Client: The target is an HMA domain-containing protein from Snodgrassella, possibly just one domain of it: MQMVQFKIDGMTCEGCARSVTSALQGSPGVETVAVNFATGLADVGFNESLTNIDTLKAAVEAAGFDVV

The binder is an antibody Fv, starting as: VH: EVKLEESGGGLVQPGRSMKLSCVASGFTVEKNAANWVRQSPEKGLEWIAQIFGELADYETYYSDSVKGRFTISRDDSKSSVYLQMKNLRSEDMGIYYCTWRIPYGYNWGQGTSVTVSS VL: DVVMTQTPLSLPVSLGDQASISCRSSQSLLHSDAESRLHWYLQKPGQSPKLLIHRASNLFSGVPDRFSGSGSGTDFTLKISRVEAEDLGVYFCSQKRGFAMTFGGGTKLELK

A model of the two together, with the target as the first chain:
Amino acid sequence: MQMVQFKIDGMTCEGCARSVTSALQGSPGVETVAVNFATGLADVGFNESLTNIDTLKAAVEAAGFDVV
Amino acid sequence: EVKLEESGGGLVQPGRSMKLSCVASGFTVEKNAANWVRQSPEKGLEWIAQIFGELADYETYYSDSVKGRFTISRDDSKSSVYLQMKNLRSEDMGIYYCTWRIPYGYNWGQGTSVTVSS
Amino acid sequence: DVVMTQTPLSLPVSLGDQASISCRSSQSLLHSDAESRLHWYLQKPGQSPKLLIHRASNLFSGVPDRFSGSGSGTDFTLKISRVEAEDLGVYFCSQKRGFAMTFGGGTKLELK
């Protein structure tokens, strides 16, 4: 399992952290997700043989947020 | 396999209203943000509006050029996003695309034409 | 507010030529992760725009490796090492900072 931290722009609403969490949790190979709305940081644990950082970024961006 | 199909365009007189629709298929829509972008010869590509998914409370954002006149909405049970356009002006003329954020970028529909003419 | 300026507006080429297209933004597109939020699209005649390159230099899936992107901050370049007929059309740079997208005016890649 590898860990990555994303800085996420665009979390300007109360539901935004739920949306980011759901996008990441729904990605194959994701094992842990912790999103902090106040800081805009998401900590993601994932199985690198099943997914990669770019795929995880794409999932967040599909939900409407930017990984910065 | 992702497909976006816009409809509802056509000829409209200035000051009138029109509603555009976009039906998405080939992916689960509920988590994804959707947008409208228009294209005209004079202004090129111009972003119009975005709507978030249900978990982000369907929050909406608009460009200043359409704020107060256009409303973006969605119906996830129909995999659809809409653009209600009121008080249309000649500068609103163009091809309107729905765009849908997807892994690795954006997917665009083929566009629906809006002609504003008296 | 971010204005995107493309040059040239028209780029006549012969097949097999190298092509180079410039995009300049009025504000830096560089974020804290050292990546610039600059994207390139190709719109072929009668079609909608399609993503080619995201974040300045990352090829989108299925895009041939004859395309490359470079630059950072405010100055960006898209290059085609050997132009093919399917590359003809209008190229747009774009940025998304927050919710608003803005686009360059386009560069038409066309045969001489």

Where does it sit?

Consultant: On two helical stretches, around R18 and A62, and the neighboring loops. All structures and binding effects here are computed, not measured. H: and L: mark the binder's heavy and light chains, each numbered sequentially; unprefixed residues are the target's.

Client: L:H31 rests against V68. Does H to D at position L:31 make the binder stickier?

Consultant: Yes, it is predicted stickier, and becomes the parent sequence. L:D31 keeps that contact, while L:S32 gains a hydrogen bond to V68's backbone and L:D33 a salt bridge with K57. The swap may help by repositioning its loop.

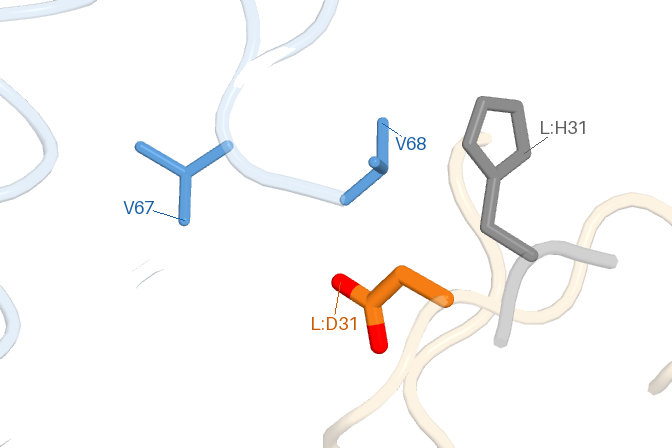
H to D at position L:31 near V67 and V68, with the old side chain gray, the new orange and target residues blue. In every panel, a dashed line is a polar contact in that particular model; the description keeps to bonds found in a majority of the models.

Client: H:F52 lies against G64 and F65; H:Y104 grazes D54. Should F to V at position H:52 with Y to F at position H:104 enhance or reduce affinity?

Consultant: They are expected to reduce it. H:V52 only brushes A63, and H:F104 stays peripheral. Valine may be too short to reach F65.

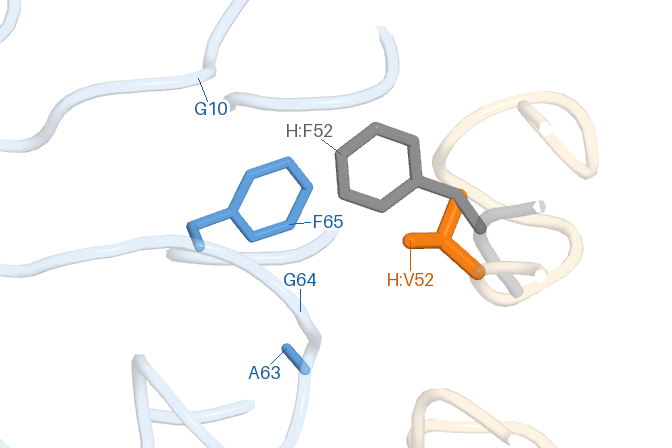
F to V at position H:52, near A63, G64 and F65.

Client: H:A33 hydrogen-bonds to A62, backbone to backbone; H:P103 sits on A58. How does affinity respond to A to T at position H:33 plus P to L at position H:103?

Consultant: Predicted affinity falls. H:T33 bonds to A63's backbone instead and meets G64; H:L103 still touches A58. Losing either the original bond or proline's rigidity could be responsible.

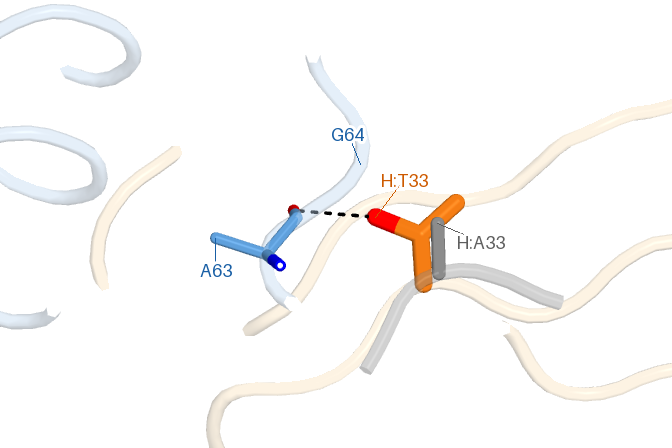
A to T at position H:33, near A63 and G64.

Client: H:L55 touches S19, and its backbone bonds to R18; L:R97 skims D9. Does L to D at position H:55 with R to Y at position L:97 tighten binding?

Consultant: No, modelled binding is essentially unchanged, so the parent sequence stays. H:D55 adds a hydrogen bond to S22, perhaps only repaying the cost of shedding water. L:Y97 remains marginal.

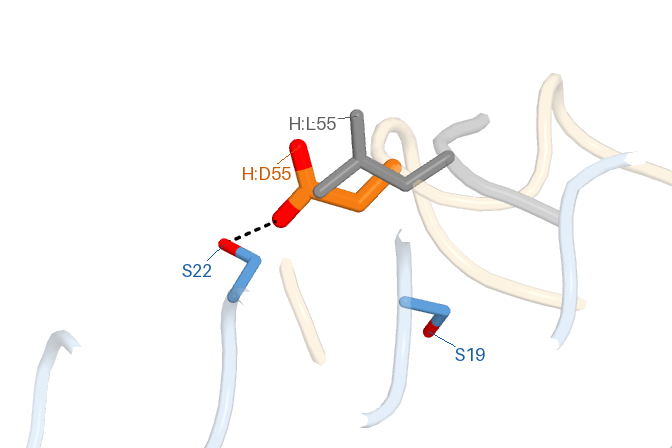
L to D at position H:55, near S19 and S22.

Client: H:A56 contacts C16. True or false: A to F at position H:56 costs binding.

Consultant: True, the prediction is a loss. The ring reaches S19, V20, A63 and F65, but R18 loses its bonds to H:L55 and H:D57. The bulk probably displaces the loop.

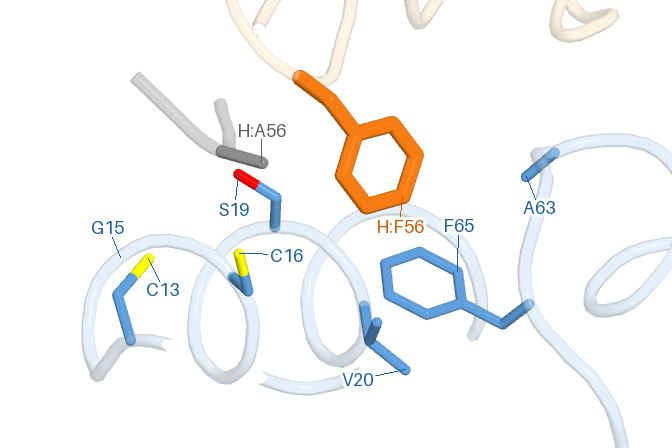
A to F at position H:56, near C16, S19, V20, A63 and F65.

Client: H:G53 has no stable contact; H:L55 meets R18 and S19. Is a candidate with G to L at position H:53 and L to D at position H:55 preferred?

Consultant: Yes, it is predicted to bind better, and both swaps carry forward. H:L53 nestles against A63, and H:D55 again bonds to S22. Leucine plausibly fills space that glycine leaves empty.

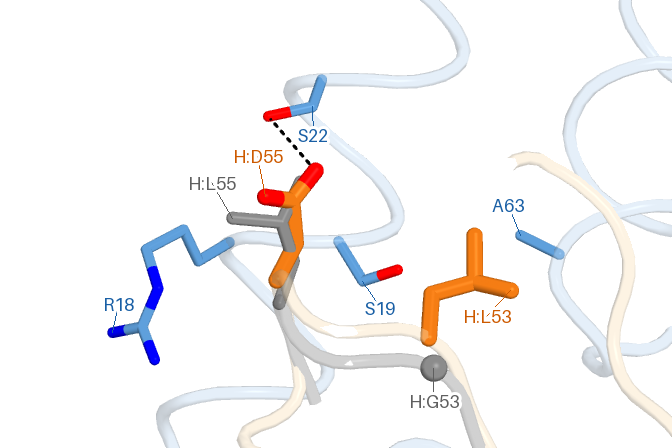
L to D at position H:55 and G to L at position H:53, near R18, S19, S22 and A63.

Client: H:L53 covers A63; L:D33 pairs with K57. Does L to A at position H:53 with D to S at position L:33 make it stickier?

Consultant: No, it is predicted less sticky. The A63 packing and K57 salt bridge both disappear, and either could matter. L:R55 gains a bridge to E61 but approaches the like-charged K57.

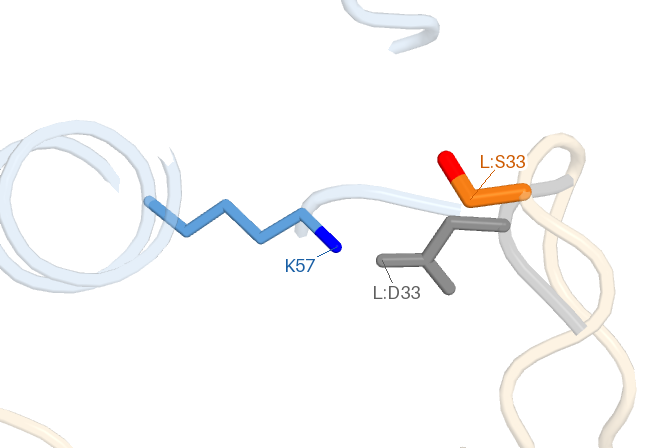
D to S at position L:33, near K57.

Client: H:Q50 and L:S32 hydrogen-bond to the backbones of G64 and V68, respectively. Is Q to L at position H:50 with S to M at position L:32 affinity-enhancing or affinity-reducing?

Consultant: Expected to be neither, so neither is kept. H:L50 loses contact, while L:M32 lies against K7 and V68 and L:K96 picks up G64. Gains and losses may cancel.

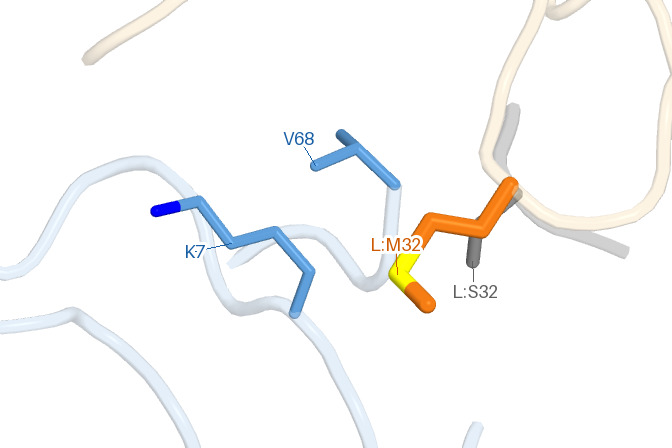
S to M at position L:32, near K7 and V68.

Client: With H:L53 against A63, what does L to A at position H:53 do alone?

Consultant: Predicted affinity falls. Alanine makes no lasting contact, and this isolated swap suggests that leucine's reach to A63 matters.

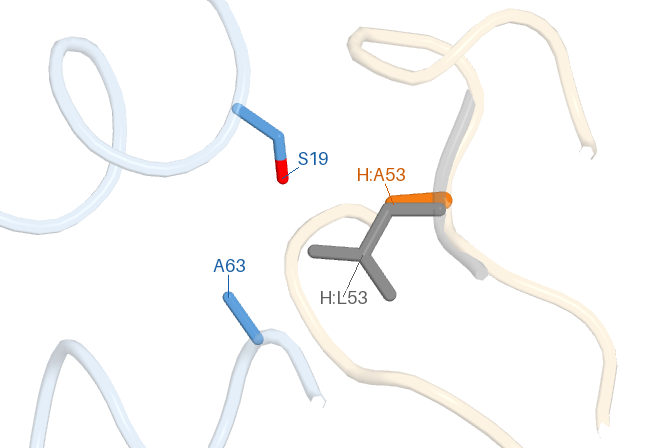
L to A at position H:53, near S19 and A63.

Client: H:D55 engages R18, S19 and S22; H:R101 touches A62 and bridges E61 and D66. Does D to P at position H:55 with R to S at position H:101 tighten binding?

Consultant: No, computed binding is weaker. Proline loses the S22 hydrogen bond, and serine both salt bridges. The missing positive charge is a plausible cause, though not isolated.

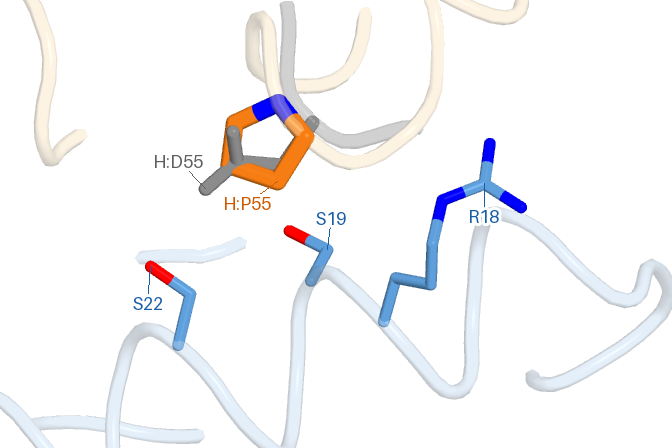
D to P at position H:55, near R18, S19 and S22.

Client: H:L53 meets A63; L:R37 bridges E61 and D66 and contacts V67 and V68. True or false: L to W at position H:53 with R to Y at position L:37 costs binding.

Consultant: True, and the predicted loss is large. No reliable binding arrangement emerges, so contacts cannot explain it. Crowding and lost charge are both possibilities.

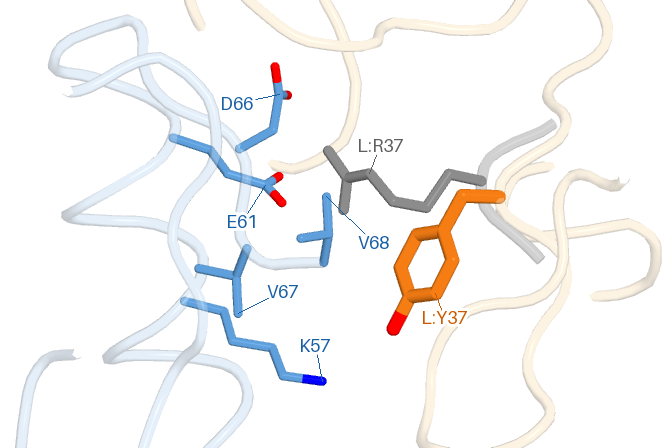
R to Y at position L:37, laid onto the parent's pose near E61, D66, V67 and V68.

Client: H:A56 brushes G15, C16 and S19; H:R101 pairs with E61 and D66. Is A to E at position H:56 with R to T at position H:101 preferable?

Consultant: No, the parent sequence is predicted to bind far better. This candidate cannot be placed with confidence. Adding an acid while removing arginine may suit this partly acidic site poorly.

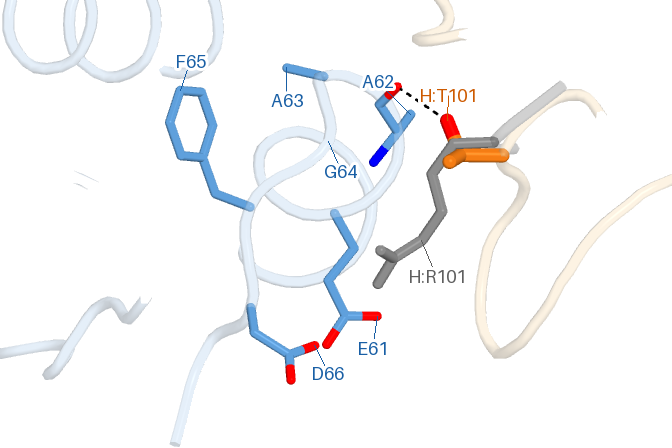
R to T at position H:101, with target residues E61 through D66.

Client: H:N32 only grazes A62. Does N to I at position H:32 make the binder stickier?

Consultant: No, it is modelled as less sticky. Isoleucine grazes A62 too, so the contacts leave this unexplained.

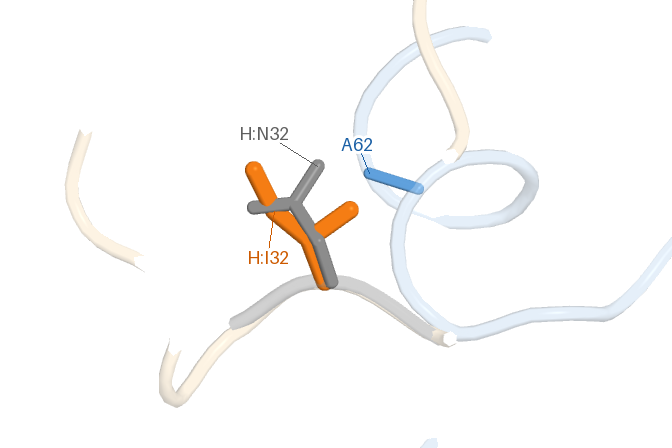
N to I at position H:32, near A62.

Client: H:L53 rests on A63, and H:P103 on A58. Should L to F at position H:53 with P to L at position H:103 enhance or reduce affinity?

Consultant: They are expected to reduce it greatly. H:F53 touches S19 and A63, while H:L103 scarcely reaches A58. The ring may fit poorly, or the H:103 loop may need proline's stiffness.

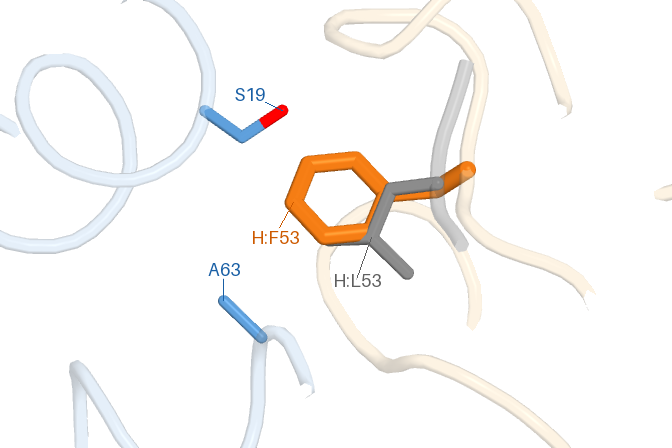
L to F at position H:53, near S19 and A63.

Client: H:E59 leans on C13; L:R37 engages E61 and D66 through V68. What follows from E to W at position H:59 with R to F at position L:37?

Consultant: Predicted affinity falls. Tryptophan keeps the C13 contact, but L:F37 merely skims V67. Losing arginine's salt bridges and hydrogen bond is the likelier cause.

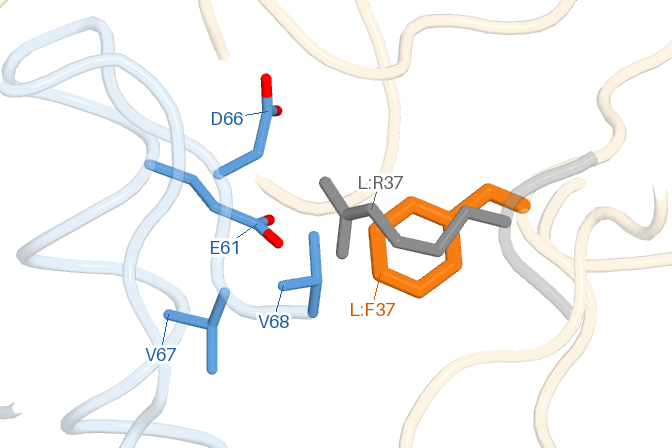
R to F at position L:37, near E61, D66, V67 and V68.

Client: H:N32 brushes A62; L:R55 has no regular partner. Does N to Y at position H:32 with R to K at position L:55 tighten binding?

Consultant: No, predicted binding is essentially unchanged, and the parent sequence stands. Tyrosine settles against A62, apparently adding little, and lysine stays unengaged.

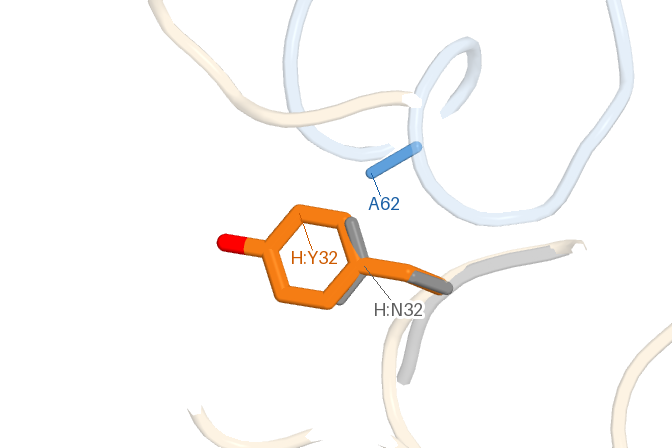
N to Y at position H:32, near A62.

Client: H:Y104 just reaches D54. True or false: Y to H at position H:104 costs binding.

Consultant: False; modelled binding is retained, though the swap is not adopted. Histidine makes no consistent contact, suggesting that tyrosine's light touch contributes little.

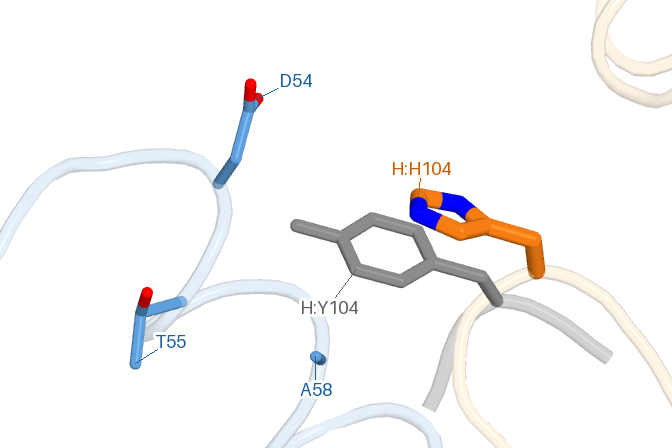
Y to H at position H:104, near D54, T55 and A58.

Client: H:F52 lies against G64 and F65, and L:F99 against G10 and T12. Is F to L at position H:52 with F to Y at position L:99 preferred?

Consultant: Yes, it is predicted to bind better, and both swaps stay. H:L52 keeps the F65 contact that valine misses, L:Y99 only brushes T12, and L:K96 bonds to G64's backbone. Leucine may offer enough reach with less bulk, but neither swap is isolated.

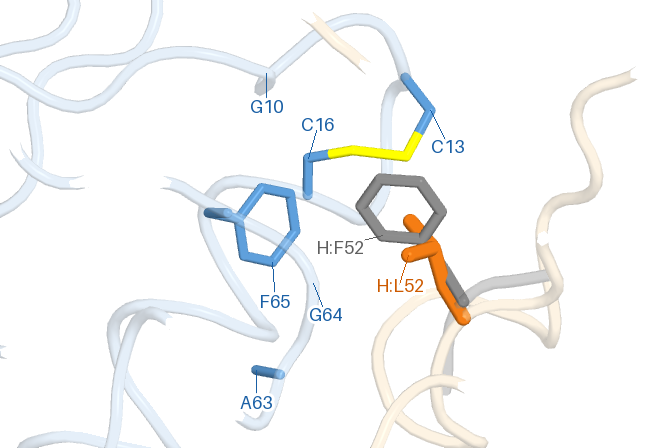
F to L at position H:52, near A63, G64 and F65.

Client: Which candidate is best overall?

Consultant: That last one, with a confidently modelled interface and far better predicted binding than the start. It carries L:D31, L:Y99, H:L52, H:L53 and H:D55: VH: EVKLEESGGGLVQPGRSMKLSCVASGFTVEKNAANWVRQSPEKGLEWIAQILLEDADYETYYSDSVKGRFTISRDDSKSSVYLQMKNLRSEDMGIYYCTWRIPYGYNWGQGTSVTVSS VL: DVVMTQTPLSLPVSLGDQASISCRSSQSLLDSDAESRLHWYLQKPGQSPKLLIHRASNLFSGVPDRFSGSGSGTDFTLKISRVEAEDLGVYFCSQKRGYAMTFGGGTKLELK

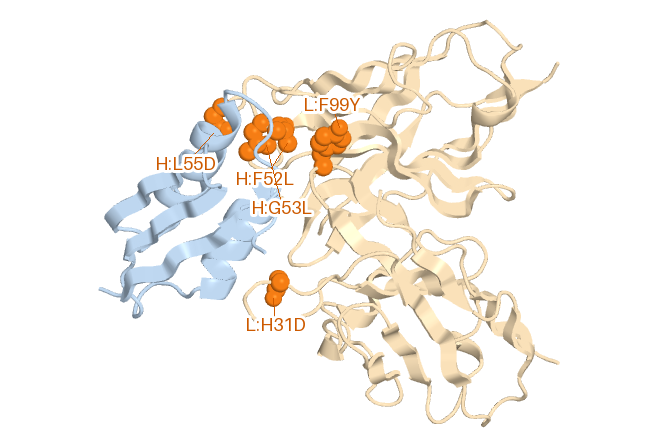
The final complex, with the target pale blue, the binder pale orange and changed side chains as orange spheres.

Client: What does this target want from a binder?

Consultant: The predictions favor complementary charges: H:R101, L:R37 and L:K96 facing the acidic E61 and D66 patch, with H:D57 opposite R18 and L:D33 opposite K57. They also favor aspartate at L:31 and medium-sized hydrophobic side chains at H:52 and H:53, where leucines meet F65 and A63. Hydrogen bonds from H:A33 to A62, H:D55 to R18 and H:Y61 to T12 round out the interface.

They disfavor alanine at H:53, phenylalanine at H:56 and isoleucine at H:32. Paired swaps also warn, less conclusively, against valine at H:52, aromatics at H:53, and replacing H:P103, H:R101 or L:R37. Extra contact alone is no guarantee of better predicted binding, especially when it displaces existing bonds.